The nanobody studied here covers a patch of strands, loops and neighboring helices on a Gp49-like PF05973 family protein from Eubacteriales, a surface that mixes aromatic, polar and charged side chains. All structures are predicted, and every verdict on binding is computed from their interfaces rather than measured.

Target sequence: MYNIYFYKDKDGKEPVAEYIIGLSDKKDKDSRIKLNKIRDYIKVLSEYGTKAGEPYLKHLDGDIWELRPLRDRILFVGWKNGSFVLLHQFMKKTQKTPKREIEKAKRELSDLIERGMNYE

Starting nanobody: QVQLVESGGGLVQPGGRLRLSCAASGFIFSISSMQWYRQSPGTERELVAAIFGLNGYTDYGDSVKGRFTISRDNAKTTVYLEMNSLKPEDTATYYCSAGYGGTQYWGRGTQVTVSS

This is the structural model for those sequences.
């Protein structure tokens, strides 16, 4: 079992958590389907880690991995003490993850390292 | 150009040990997660072990935990898999893997056979 944490930037914002809350506040069918799938895939990551493999997750670049619920993509990194940190979400528009999203995730990881974040 | 070259596979008796190596190039090795996968005929490829660039944190498949150890040498840009207490069910082709630029790359693989 792996602990799952949400990245919090230096301004106190949590991109993934805020996206999930936004989905839970909406009443439409599509938001409910997205929310359920995201929860299922986070549970898979918590239970199996990176060994869950495709179709759930994929290694992208450096330490950046991506969780793949439907058309949502959640970039994440392995962290201390058997944990994962979910960095940010974007919607898939092409088959290949955009370079800008990978670069953003690398900046988020650098921020985690610089601030020495301890989760728990 | 990403290149991953495995070596160290072979035939070994049950209870034996092997050490696999994967020489890597074409990306910044020291900040990259590296993985070992394996595949037996008629099965899907499965993750055996992963090692993260950040502090060298490691993750293992349940069937190999406690018996296998992944490690890395950043100066040699090489990842290792130390396999102890080998069992016949560990027989497979072992692949080194890494993601770069949004693509997951694979070596050719090295065969490990555990048999009397």
């Amino acid at each position: 079992m792996y602990n799952i944490y949400f990245y919090k930037d230096k301004d106190g914002k949590e991109p993934v958590a805020e996206y999930i809350i936004g989905l839970s506040d909406k009443k439409d069918k599509d938001s409910r389907i997205k929310l359920n799938k995201i929860r299922d895939y986070i549970k898979v990551l918590s239970e199996y880690g990176t060994k869950a493999g495709e179709p759930y997750l994929k290694h992208l670049d450096g330490d950046i991995w991506e969780l793949r619920p439907l058309r949502d993509r959640i970039l994440f990194v392995g962290w201390k003490n058997g944990s994962f940190v979910l960095l940010h979400q974007f919607m898939k528009k092409t088959q290949k993850t955009p370079k800008r999203e990978i670069e953003k995730a690398k900046r988020e990881l650098s921020d985690l390292i610089e601030r020495g974040m301890n989760y728990e | 150009q990403v290149q991953l070259v495995e070596s160290g596979g072979g035939l070994v008796q049950p209870g034996g040990r092997l050490r696999l190596s994967c020489a890597a190039s074409g990306f910044i090795f020291s900040i990259s997660s590296m993985q070992w996968y394996r595949q037996s005929p008629g099965t899907e490829r499965e993750l055996v072990a992963a090692i993260f660039g950040l502090n060298g944190y490691t993750d293992y498949g349940d069937s190999v935990k406690g018996r296998f150890t992944i490690s890395r040498d950043n100066a040699k840009t090489t990842v290792y898999l130390e396999m102890n207490s080998l069992k016949p069910e560990d027989t497979a082709t072992y692949y080194c893997s890494a993601g770069y630029g949004g693509t997951q790359y694979w070596g050719r693989g090295t065969q490990v056979t555990v048999s009397s």

Residues are numbered sequentially along each chain, without an antibody numbering scheme.

In the binder's CDR1, S32 rests against target G62. What does S32N do? Predicted affinity is about the same, so the starting design remains the running best. Asparagine keeps the contact and adds a hydrogen bond to the G62 backbone, which may merely replace a bond to water.

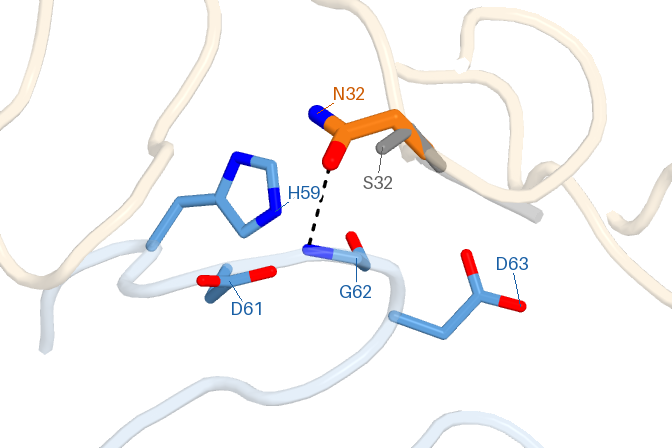
S32N near target H59, G62 and D63, with the old side chain gray, the new one orange and target residues blue. Each close-up shows one of several predicted models, with close polar atoms joined by dashes; some don't hold up in repeat predictions, and the text doesn't count them.

The backbone of G99 in CDR3 hydrogen-bonds to target H59. How does G99H fare? It is predicted to bind worse and is dropped. No reliable bound arrangement emerges, so the contacts are unknown, but the site may lack room for a side chain.

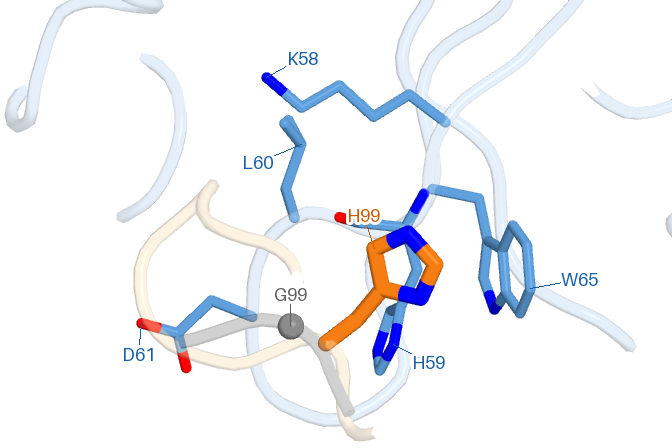
G99H laid onto the earlier design's pose, with target K58, H59, L60 and W65.

Binder Y100 makes a backbone-to-backbone hydrogen bond with target L60. What follows from Y100V? Predicted affinity increases, and this design becomes the running best. The same bond persists, so the contacts do not explain the gain. Valine's preference for extended conformations may help CDR3 lie along the target strand.

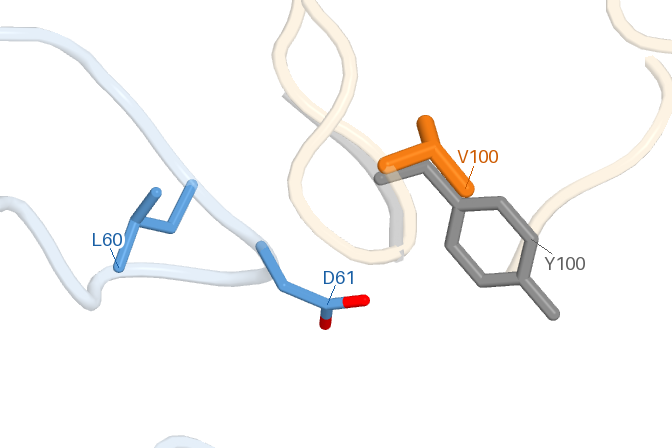
Y100V beside target L60 and D61.

With V100 in place, binder S32 only grazes target H59, G62 and D63. What does S32N do here? It is predicted to be harmless but no help, and is not kept. Asparagine again touches G62 and bonds to its backbone, and binder S33 gains a bond there too. However, S33 loses its packing against target W65, and binder F52 its contact with target T50, so the changes may cancel.

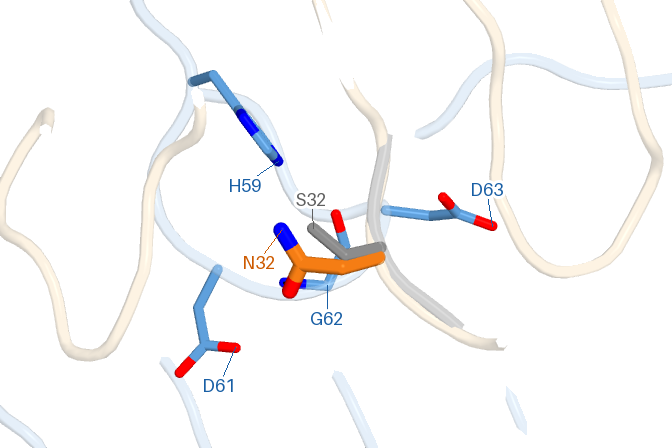
S32N in the V100 design, with target H59, D61, G62 and D63.

In CDR2, Y57 lies against target Y2 and G82. What happens when Y57F removes its hydroxyl? The mutation is predicted to stabilize the complex and joins Y100V in the running best. The ring keeps both neighbors and also reaches target G78 and F84, while binder D59 settles against Y2. A nonpolar ring probably fits this aromatic patch more comfortably, with no hydroxyl to strip of water.

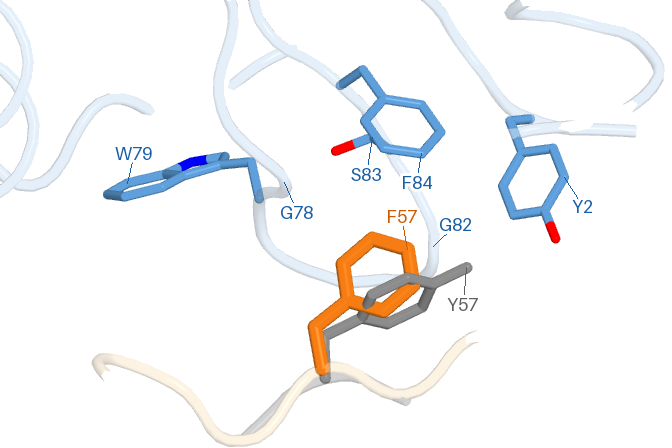
Y57F among target Y2, G78, W79, G82 and F84.

N55, also in CDR2, hydrogen-bonds to the backbone of target G78. How does N55T compare? This design is predicted to bind far better and becomes the running best. Threonine retains that bond, leans on target W79 and bonds through its backbone to target D63. Elsewhere, binder T103 gains a hydrogen bond to target K96, while binder L54 loses touch with target L109. Threonine likely suits the site because it offers a hydroxyl for bonding and a methyl group for packing.

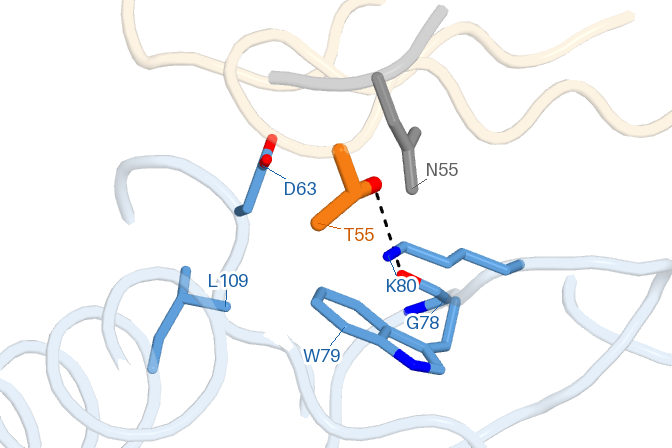
N55T with target D63, G78, W79 and L109.

Binder S33 nestles against target H59 and W65 and hydrogen-bonds to D63, W65 and the G62 backbone. What is the effect of S33E? Predicted affinity decreases sharply, so serine stays. The variant cannot be placed on the target with confidence. Glutamate plausibly crowds the site and brings a negative charge too near D63.

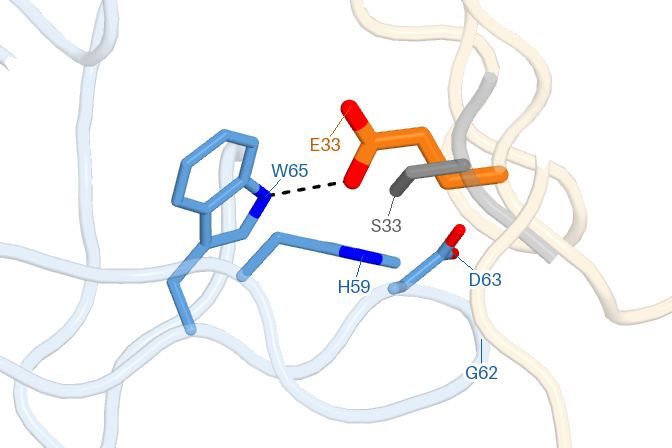
S33E with target H59, G62, D63 and W65.

G101 in CDR3 bonds through its backbone to target D61. What comes of G101N? Predicted binding hardly moves, and the running best stands. The new residue keeps that bond and adds others to target L60 and K96. All use its backbone, which suggests that the side chain itself contributes little.

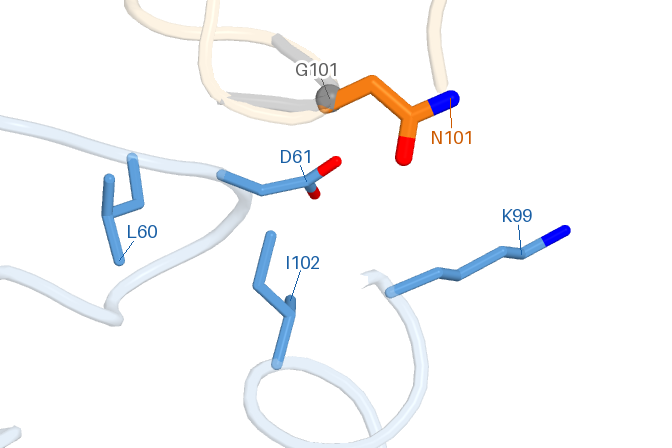
G101N near target L60, D61, K99 and I102.

Binder L54 touches I113 on a target helix, and its backbone bonds to target D63. How does L54G turn out? It is predicted to be harmful and is set aside. The backbone bond survives, but the I113 contact disappears. Lost hydrophobic packing and a more flexible loop are both plausible costs.

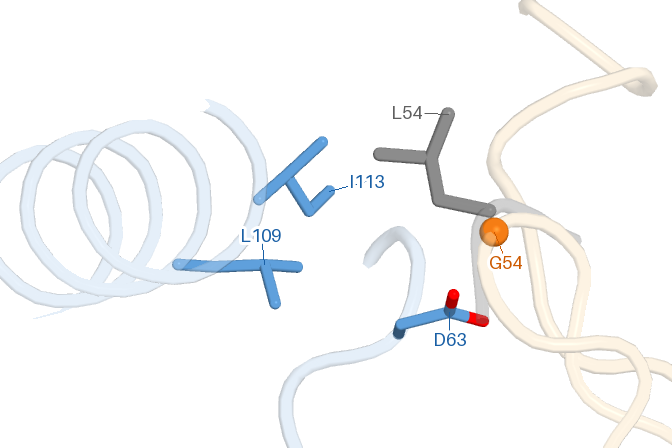
L54G with target D63, L109 and I113.

The backbone of binder G102 hydrogen-bonds to target K58 and L60. What does G102S change? The mutation is predicted to be roughly neutral and is not carried forward. Serine preserves these bonds and finds no new partner, so the backbone appears to do the work.

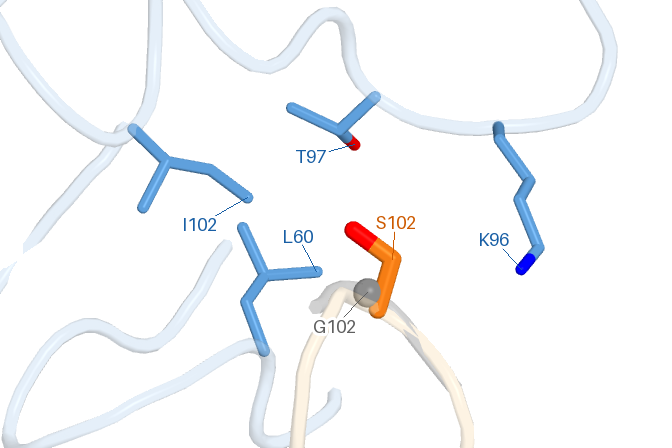
G102S near target L60, K96, T97 and I102.

What if L54Y puts an aromatic ring where the binder's leucine meets target I113 and bonds to D63? The design is predicted to bind worse, and leucine stays. Tyrosine keeps those contacts and reaches target W79, but neighboring binder T55 loses its hydrogen bonds to target D63 and G78. Together with L54G, this suggests that the position needs enough bulk to reach the helix without displacing the loop.

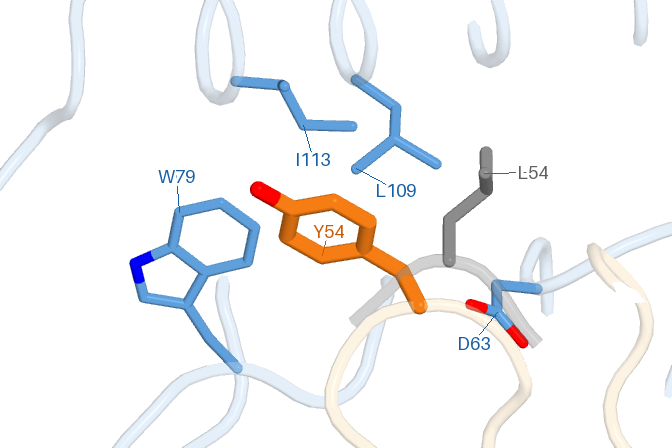
L54Y with target D63, W79, L109 and I113.

How does G99D fare at the binder glycine whose backbone bonds to target H59? It is predicted to destabilize the complex greatly and is discarded. As with histidine, there is no trustworthy bound structure to inspect. That such different side chains both do poorly hints at tight space or a backbone shape favoring glycine, and aspartate's charge may add to the cost.

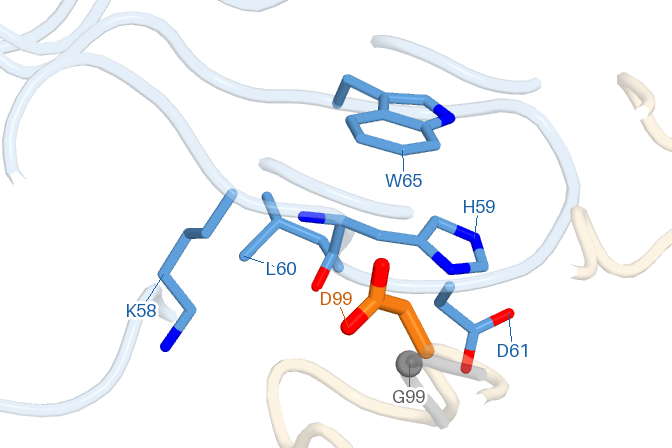
G99D laid onto the earlier design's pose, with target K58, H59, D61 and W65.

D59 in CDR2 touches target Y2 and hydrogen-bonds to Y2 and T50, including the T50 backbone. What results from D59Q? Predicted affinity decreases steeply, leaving the running best unchanged. Glutamine still bonds to T50 and lies against target G49 and T50, but loses Y2. Binder F52 also parts from target V77, binder L54 trades target I113 for L109, and binder T55 loses its bond to target D63. Either the added length or the missing charge could be responsible.

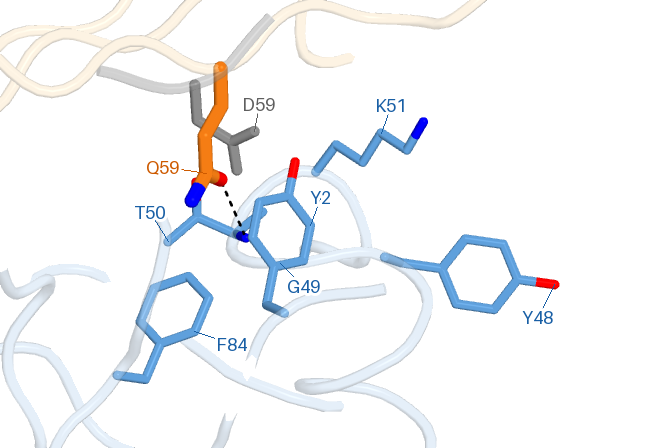
D59Q with target Y2, G49, T50 and K51.

D59N keeps the size of the binder aspartate that bonds to target Y2 and T50, but removes its charge. How does it compare with the running best? It is predicted to bind far worse and is rejected. Asparagine retains the hydrogen bonds, adds one to the target K51 backbone and rests on G49 instead of Y2. Binder L54 gains target L109, while binder T55 again loses target D63. The negative charge therefore seems important, perhaps because K51 is nearby, although D59 makes no modelled salt bridge.

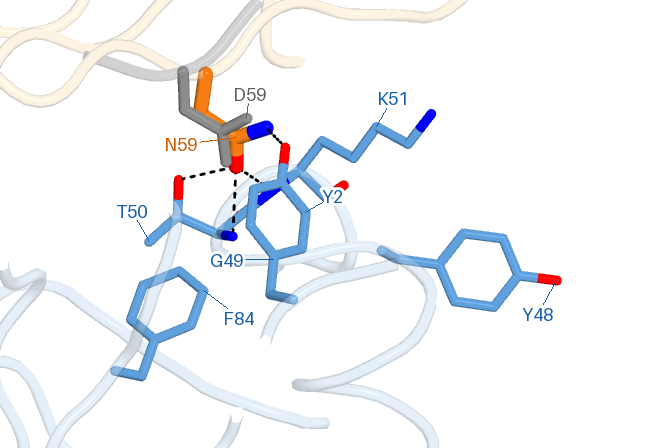
D59N with target Y2, G49, T50 and K51.

F52 in CDR2 sits among target T50, D63, W65, V77 and G78. What does the larger ring of F52W do? The mutation is predicted to be very harmful, so phenylalanine remains. Tryptophan still meets D63, W65 and G78 but loses T50 and V77, probably because it cannot seat itself as snugly.

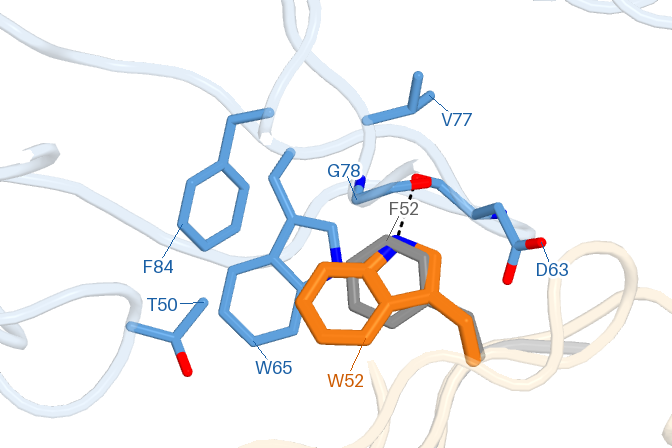
F52W among target T50, D63, W65, V77 and G78.

And D59E, which lengthens the binder side chain bonded to target Y2 and T50 while keeping its charge? Predicted affinity decreases, though less than with either amide, and aspartate is retained. Glutamate preserves the hydrogen bonds and touches target Y2, G49 and T50, but binder S32 and S33 lose their contacts with target G62 and W65, respectively. Charge seems to soften the loss, while the extra length may shift the binder enough to disturb CDR1.

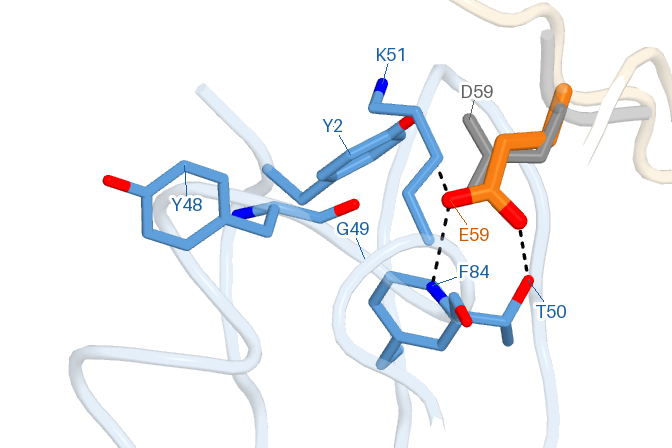
D59E with target Y2, G49, T50 and K51.

The best design overall is N55T+Y57F+Y100V, which is predicted to bind far better than the starting nanobody.

Its sequence: QVQLVESGGGLVQPGGRLRLSCAASGFIFSISSMQWYRQSPGTERELVAAIFGLTGFTDYGDSVKGRFTISRDNAKTTVYLEMNSLKPEDTATYYCSAGVGGTQYWGRGTQVTVSS

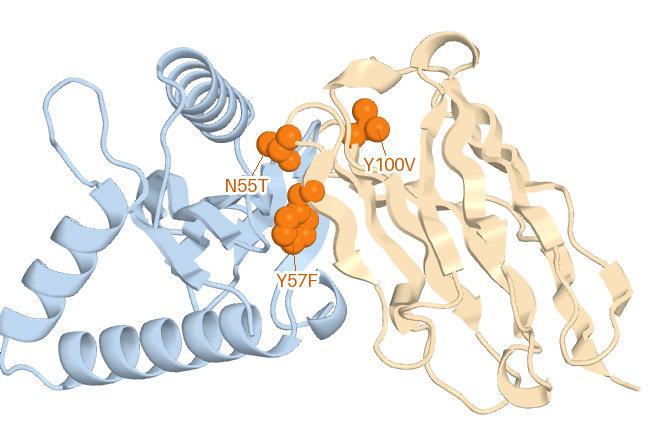
The final complex, with the target pale blue, the binder pale orange and the side chains of N55T+Y57F+Y100V as orange spheres.

Against this target, the predictions favor a CDR2 with closely fitted side chains. They prefer phenylalanine at binder position 52 against target W65 and V77, a medium-sized hydrophobic leucine at 54 against I113, threonine at 55 beside G78 and W79, and a nonpolar ring at 57 among Y2, W79 and F84. At binder position 59 they favor a short, negatively charged aspartate bonded to target Y2 and T50.

In the other loops, they favor a small, polar serine at binder position 33 next to target D63 and W65, and a CDR3 that bonds through its backbone along target K58 to D61, with glycine at 99 and valine at 100. The polar substitutions at binder positions 32, 101 and 102 bring no clear predicted benefit. The predictions argue against adding a side chain at 99, placing a long acidic one at 33, enlarging the ring at 52, stripping or enlarging the side chain at 54, and neutralizing or lengthening the one at 59.